# Reading a minibinder interface on a bacterial antibiotic biosynthesis monooxygenase

The target, a bacterial antibiotic biosynthesis monooxygenase: MLAVLFEVTVATPHRQRYLDLAALLRPQLDTIPGFISIKRFQSLTDSNRVLSLSWWENEHAISQWRQFEAHRMAQSEGKAQLFDGYRIHICEVVRQHEFQRSTRSEPAS

The starting minibinder, 63 residues long: MEPYDRLEELIRRSYGFSADFFFFLEAFIAQFVAREAAGESPEALNEMLDYLEERIEEEEARQ

Backbone model:
Amino acid sequence: MLAVLFEVTVATPHRQRYLDLAALLRPQLDTIPGFISIKRFQSLTDSNRVLSLSWWENEHAISQWRQFEAHRMAQSEGKAQLFDGYRIHICEVVRQHEFQRSTRSEPAS
Amino acid sequence: MEPYDRLEELIRRSYGFSADFFFFLEAFIAQFVAREAAGESPEALNEMLDYLEERIEEEEARQ
């Protein structure tokens, strides 16, 4: 099981517009084999930073990102970079532990 | 067509593409919002969208 940590800078006044556009991507995700879930988080100490955390069954579902990015960077050579900055980490779960009280109402959520 | 409406159409055209195209789109829409907020002209935003459309066409050709 893999976690993808995608960090992007989005100025606070424009955050909702970013989130609205990002929501248009959800139907694509639901059809990708190996996609598990996604959540987005706002940094509490940097109001301009959004984290997209996604979970994937295996590397096959996400294995082409580095080749894809290298291709895009080569094509943008000779122009200003299209992207101001983002950070992506692809992480394997080394250890997991979870606790949840069973007396809470079932997540209808 | 307004650049925002064009972006929405291009996003929908990429449905069925791979996870790596999804991550590319996440980065792309963040950059689009940033340039739009900076007051870049519709012409400049459409140049950015031309780049996206080329990437979509390349991916369609690999299908």
């Amino acid at each position: 099981m893999l976690a993808v940590l995608f960090e992007v800078t989005v100025a606070t006044p424009h955050r909702q517009r970013y989130l609205d556009l990002a929501a248009l991507l959800r139907p694509q995700l639901d059809t990708i084999p190996g996609f598990i879930s996604i959540k987005r988080f706002q940094s509490l100490t940097d109001s301009n930073r959004v984290l997209s955390l996604s979970w994937w069954e295996n590397e096959h579902a996400i294995s082409q990102w580095r080749q894809f990015e290298a291709h895009r960077m080569a094509q943008s050579e000779g122009k200003a970079q299209l992207f101001d900055g983002y950070r992506i980490h692809i992480c394997e779960v080394v250890r997991q532990h979870e606790f949840q009280r069973s007396t809470r109402s079932e997540p209808a959520s | 067509m307004e650049p925002y409406d064009r972006l929405e159409e291009l996003i929908r055209r990429s449905y069925g593409f791979s996870a790596d195209f999804f991550f590319f789109l996440e980065a792309f829409i963040a950059q689009f919002v940033a340039r739009e907020a900076a007051g870049e002209s519709p012409e400049a935003l459409n140049e950015m969208l031309d780049y996206l459309e080329e990437r979509i066409e390349e991916e369609e050709a690999r299908q």

Binder helix 2 lies across a largely hydrophobic site, with target strands (V4, F6, R40, W56, I88) as its floor and helices and loops as its walls. Helix 1 runs along the target's L21 and L24, and helix 3 sits near the rim. All structures, and all gains or losses in binding, are computed rather than measured.

Each candidate is compared with the template, the best design so far. Binder residues go by position, so names such as F6 belong to the target unless marked otherwise.

## The floor and its flanking helices

Candidate 1 combines Y to R at position 4 with E to P at position 26. The tyrosine rests on R17 and L21, while the glutamate touches F6, forms a salt bridge with R40 and hydrogen-bonds to S52. When these substitutions are applied, predicted binding weakens. No reliable bound structure emerges. Proline probably distorts helix 2 besides removing the charge pair, and the arginine may be repelled by R17.

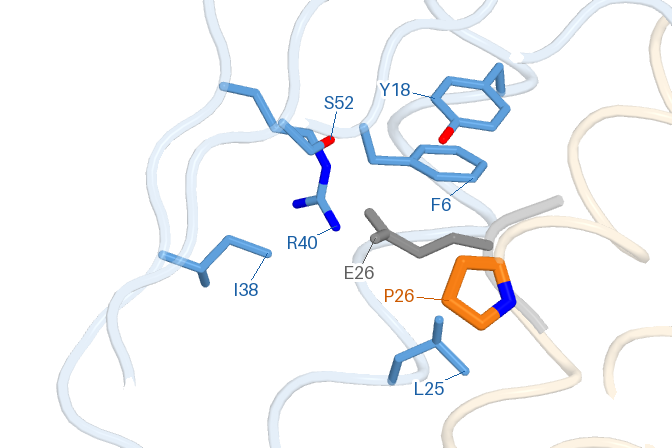
E to P at position 26 near F6, R40 and S52, with the old side chain gray, the new one orange and target residues blue. Here and below, any dashes link polar atoms that lie close in one sampled model; the discussion ignores those that don't recur across predictions.

Candidate 2 has F to E at position 23 and Q to A at position 31. The phenylalanine sits among V4, W56, I62, W65 and I88; the glutamine lies against L82, F83 and D84, bonding to the D84 backbone. Predicted binding is severely impaired, and the binder cannot be placed with confidence. Burying a carboxylate in that greasy pocket is the likelier problem, though this pair cannot separate the two effects.

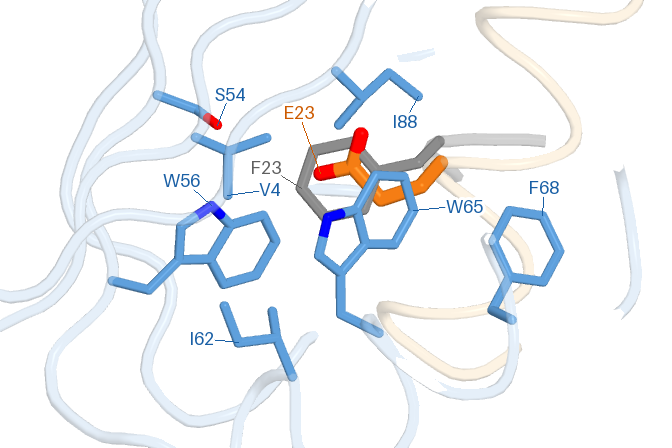
F to E at position 23, among V4, W56, I62, W65 and I88.

Candidate 3 takes E to Y at position 8, which touches L24, and E to K at position 58, which pairs with R72. Honestly, the model looks like a step backward. Tyrosine still meets L24, but lysine finds no lasting partner. Reversing the charge opposite R72 plausibly hurts, and the backbone bond from position 18 to Q28 also disappears.

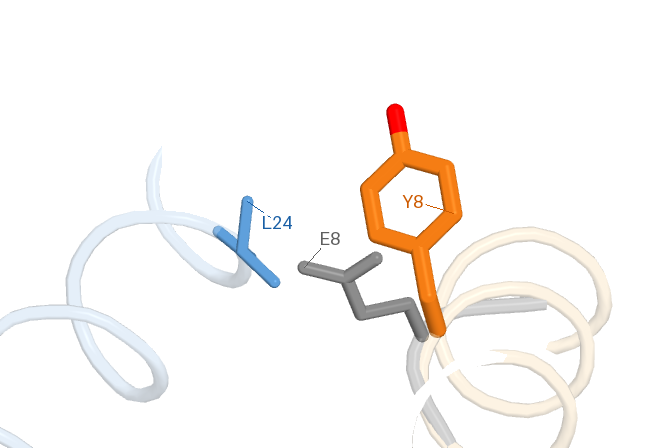
E to Y at position 8, beside L24.

Candidate 4 makes F to L at position 24, which contacts F68 and F83, and R to K at position 35, which bonds to the Q81 backbone. With both introduced, the computed verdict is essentially no change. Leucine only grazes W65 and F83, and lysine brushes L82. The original contacts may be dispensable, or a new bond from position 20 to the W65 backbone may compensate. The starting design remains the template.

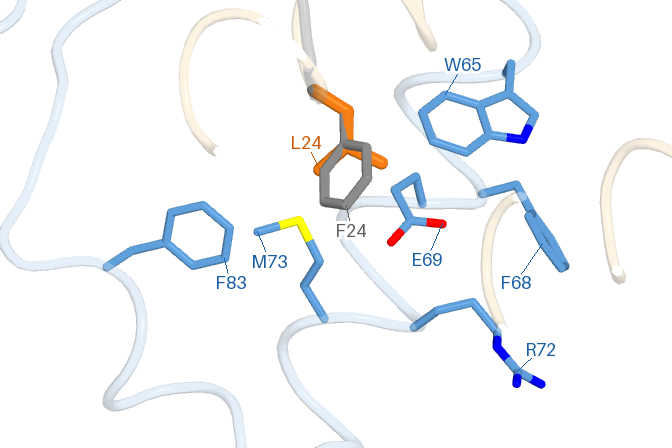
F to L at position 24, near W65, F68 and F83.

## The L21 wall and the loop at Q28

Candidate 5 pairs S to T at position 14, which just reaches Q28, with I to M at position 29, which lies on Y18, L21 and A22. Here the model says binding should strengthen. Position 14 gains a backbone hydrogen bond to Q28, methionine extends to L25, and position 11 now meets L21 and L25 too. A longer, flexible side chain may fit this hydrophobic wall better, although either substitution could be responsible. Both are carried forward in the new template.

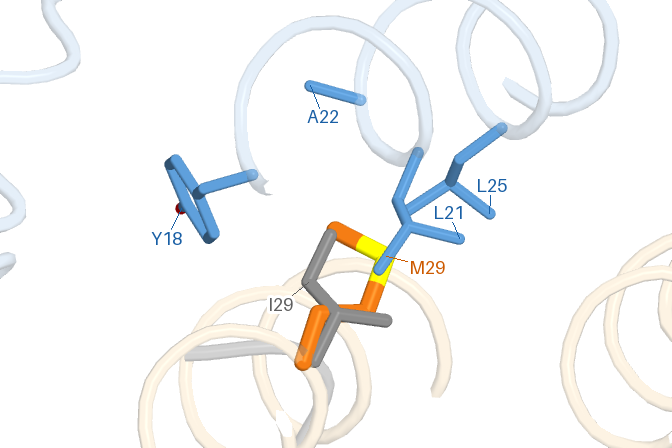
I to M at position 29, against Y18, L21, A22 and L25.

Candidate 6 has G to T at position 16 and E to L at position 59. Both old residues are marginal, the glycine skimming Q28 and T31 and the glutamate skimming F68. Binding is predicted to be impaired. Neither replacement holds a target contact, so the interface explains little. Perhaps the binder's loop needs a backbone conformation that glycine adopts more easily than threonine.

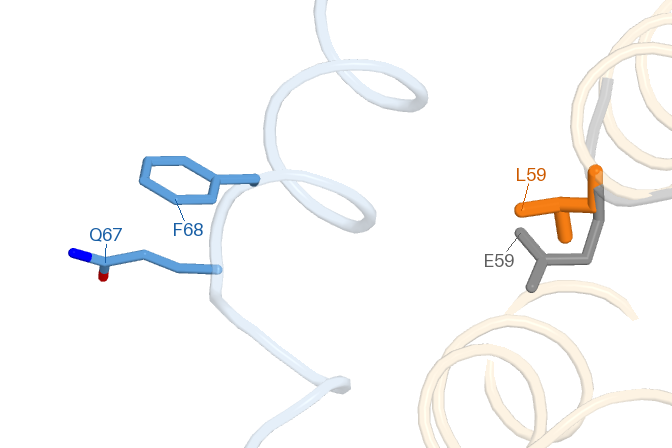
E to L at position 59, near Q67 and F68.

## Along helix 2 and into the W56 pocket

Candidate 7 combines Q to V at position 31, beside L82, F83 and D84, with E to D at position 36, the salt-bridge partner of R17. The prediction looks like a big step backward. Valine keeps L82 and F83 but loses D84, and aspartate no longer holds R17. The shorter acid probably cannot reach, and both replacements are poorer helix formers than the originals.

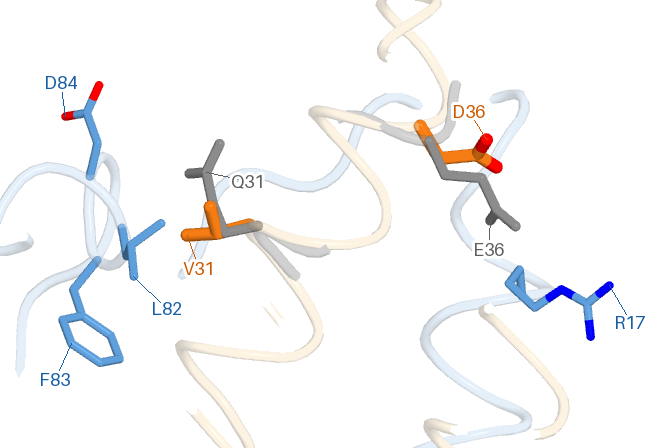
Q to V at position 31 and E to D at position 36, with R17, L82, F83 and D84.

Candidate 8 tries E to Q at position 26, which engages F6, Y18, R40 and S52, and F to A at position 28, which touches F83. The computed verdict is impairment. Glutamine retains F6 but offers R40 only a neutral hydrogen bond, and the bonds to Y18 and S52 are gone. Alanine loses F83, as does position 27. Either the missing charge or the thinner packing could account for the drop.

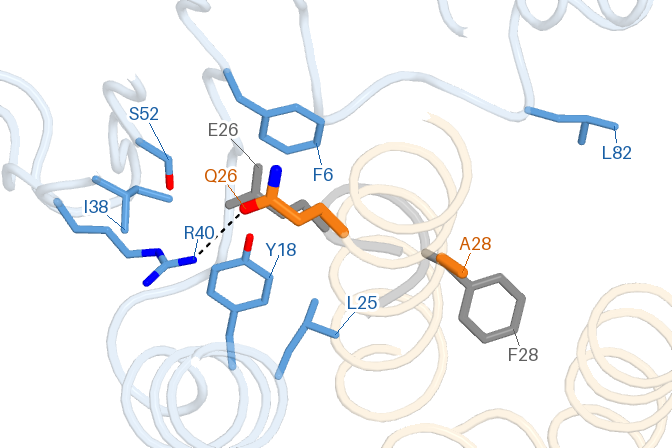
E to Q at position 26 and F to A at position 28, with F6, R40, S52 and L82.

Candidate 9 brings L to F at position 7, resting on L21, and A to D at position 19, tucked against I32, W56 and I62. Binding should weaken sharply, according to the model. Phenylalanine keeps L21, while aspartate sits against I32, W56 and A61. A charge in this nonpolar corner probably disturbs the seating of helix 2, since position 22 loses I38 and position 23 loses I88.

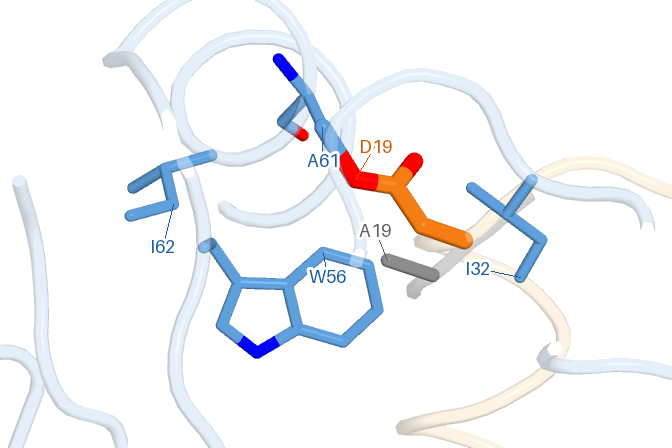
A to D at position 19, beside I32, W56, A61 and I62.

Candidate 10 has L to K at position 7, again over L21, and E to D at position 26, the partner of R40 and S52. Predicted binding is badly impaired, with no dependable bound arrangement to inspect. Lysine puts a charge on a hydrophobic patch, and aspartate may be too short for the full polar network; their shares of the loss are unknown.

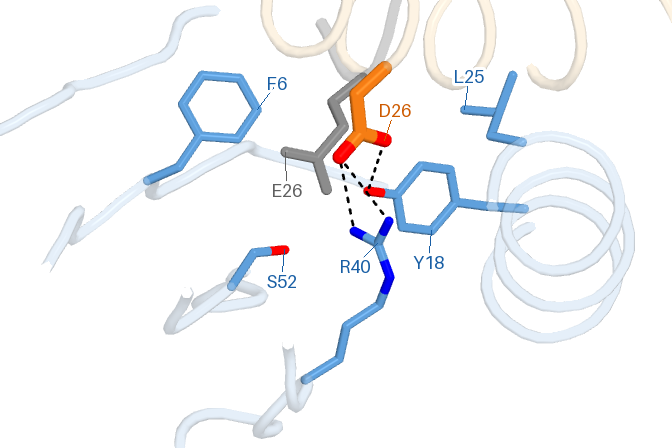
E to D at position 26, near F6, Y18, R40 and S52.

Candidate 11 makes I to Y at position 11, which covers L21, L24 and L25, and F to L at position 23, which in this template meets V4, F6, W56 and I88. Honestly, this mutant looks far worse in the model. Tyrosine gives up L21, and leucine touches V4, W65 and I88 but misses F6 and W56. Hydrophobicity alone seems insufficient: leucine may underfill the aromatic pocket, while tyrosine may be too bulky for its spot.

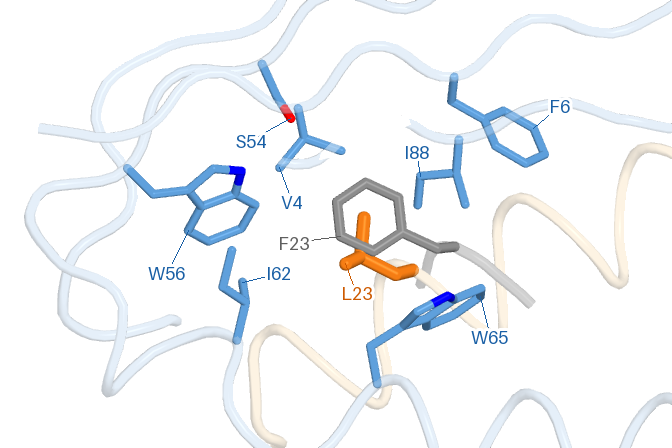
F to L at position 23, among V4, F6, W56, W65 and I88.

Candidate 12 takes F to Y at position 23, in the same pocket, and A to T at position 37, next to H14. If these are introduced, the predicted verdict is impairment. Tyrosine keeps the ring's contacts, adds W65 and hydrogen-bonds to S54 and W56, while threonine bonds to H14. These bonds may not repay the cost of stripping water from the hydroxyls, and position 26 also loses its backbone bond to Y18.

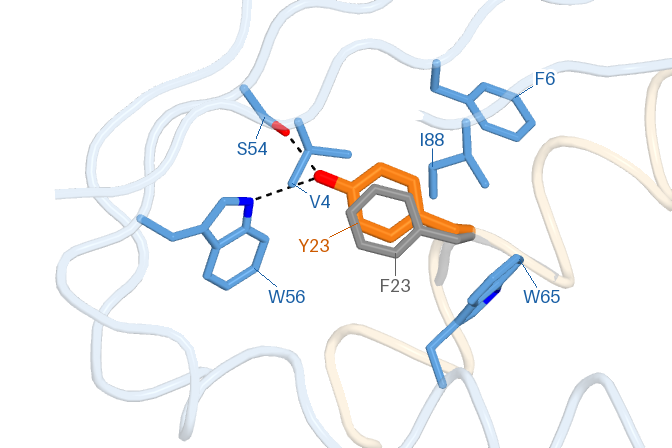
F to Y at position 23, with F6, S54, W56 and W65.

## The F83 loop and the small residues facing the floor

Candidate 13 pairs L to M at position 25, which touches the target's L25, with Q to A at position 31, which spans L82 to D84. Modelled binding should strengthen. Methionine keeps the same partner and alanine retains only F83, but position 27 regains F6, position 30 regains V8 and position 22 meets Q28. Helix 2 may settle better with a small, helix-favoring residue here, although those floor contacts also return in some weaker candidates. Both substitutions join the template. This same alanine was in candidate 2, which points to the glutamate at position 23 as the trouble there.

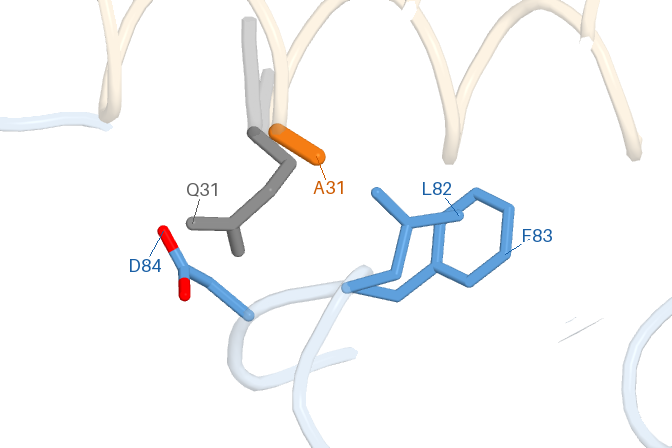
Q to A at position 31, beside L82, F83 and D84.

Candidate 14 combines E to D at position 26, in its network with Y18, R40 and S52, and A to F at position 27, which faces F6, F83 and Y86. Predicted binding is impaired. Aspartate does keep the R40 salt bridge and a bond to Y18, but loses S52. Phenylalanine adds M73 while position 24 loses F68 and F83, suggesting that the new ring crowds its neighbor.

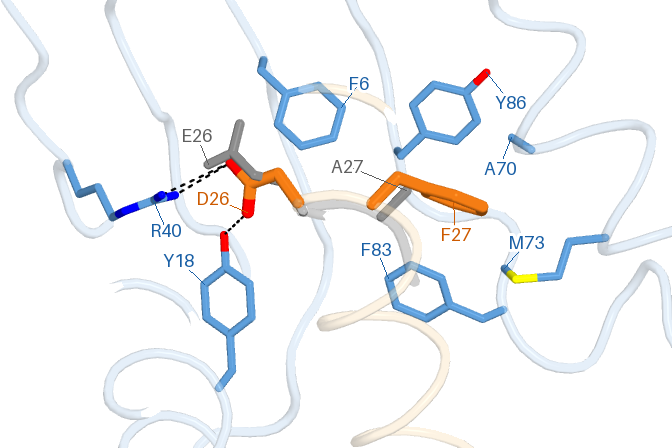
E to D at position 26 and A to F at position 27, with F6, R40, M73, F83 and Y86.

Candidate 15 has R to Q at position 12, lying on L24, and A to M at position 31, lying on F83. The model makes this look like a step backward. Glutamine keeps L24, and methionine spreads over Q81, L82 and F83. However, position 28 loses F83, and the arginine at position 35 loses its bond to the L82 backbone and its salt bridge with D84. The extra bulk probably displaces these neighbors.

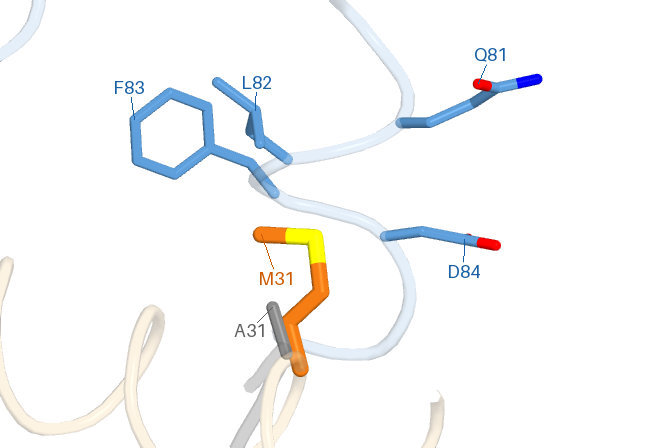
A to M at position 31, against Q81, L82 and F83.

Candidate 16 tries E to Q at position 8, on L24, and A to G at position 30, on V8 and Y18. The computed verdict is no real change, so the template stays. Glutamine preserves the L24 contact, suggesting that charge matters little there. Glycine makes only faint contact, and position 35 loses D84, apparently at little cost.

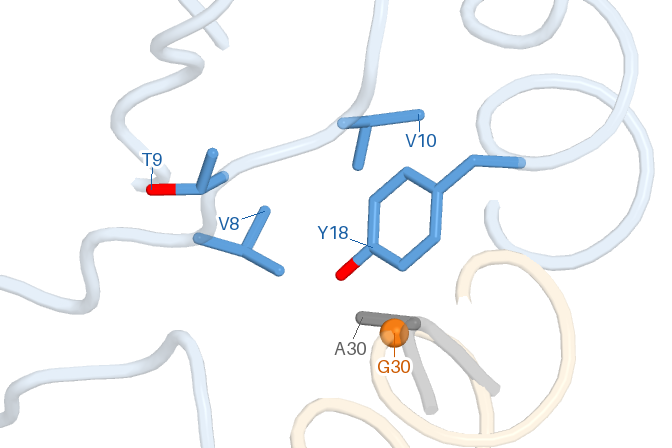
A to G at position 30, near V8 and Y18.

Candidate 17 makes A to K at position 19, against I32, W56 and I62, and A to G at position 27, against F6, F83 and Y86. Predicted binding weakens greatly. Lysine keeps W56 but reaches toward N58 and H60, glycine hardly touches the floor, and positions 17 and 18 lose their backbone bonds to Q28. As with aspartate, a larger charged residue at position 19 seems to unseat this end of the helix, and glycine may loosen it further.

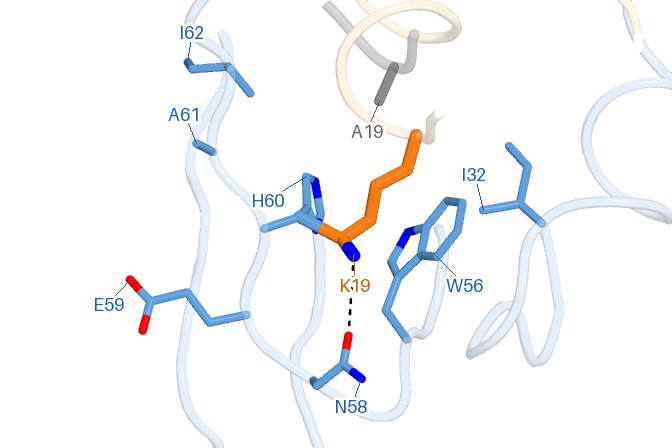
A to K at position 19, with I32, W56, N58, H60 and I62.

## What this target wants from a binder

The best design is candidate 13, predicted to bind far better than the start, with a confidently modelled interface. It carries S to T at position 14, L to M at position 25, I to M at position 29 and Q to A at position 31.

Its sequence: MEPYDRLEELIRRTYGFSADFFFFMEAFMAAFVAREAAGESPEALNEMLDYLEERIEEEEARQ

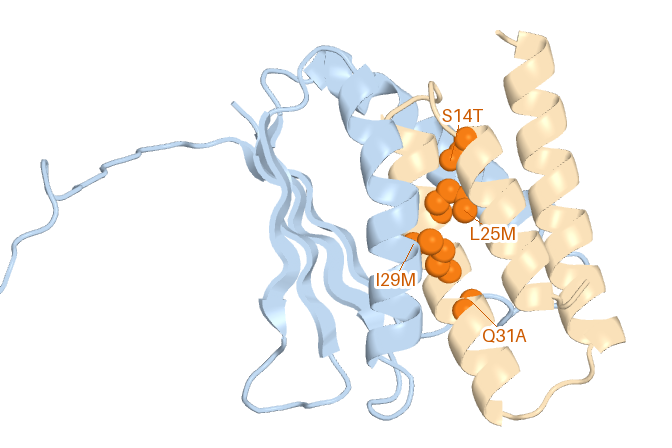
The final complex, with the target pale blue, the binder pale orange and side chains that differ from the start as orange spheres.

Substitutions came in pairs, so preferences at single positions are inferences. The predictions favor an interface carried by helix 2, with phenylalanine at position 23 in the W56 pocket and glutamate at position 26 reaching R40 and S52. They favor alanine at positions 19, 27 and 31, methionine at positions 25 and 29 along the target's L25 wall, and glutamate at position 36 opposite R17. On helix 1, they favor aliphatic residues at positions 7 and 11 over L21, followed by a loop that keeps glycine at position 16 and its backbone bonds to Q28.

Positions 8, 24, 30 and 35 appear to tolerate modest changes. The predictions argue against charges at positions 19 and 23, against shortening or neutralizing the acid at position 26, and against proline within helix 2. They also disfavor bulk at positions 27 and 31, where a side chain can gain contacts of its own while its neighbors lose theirs.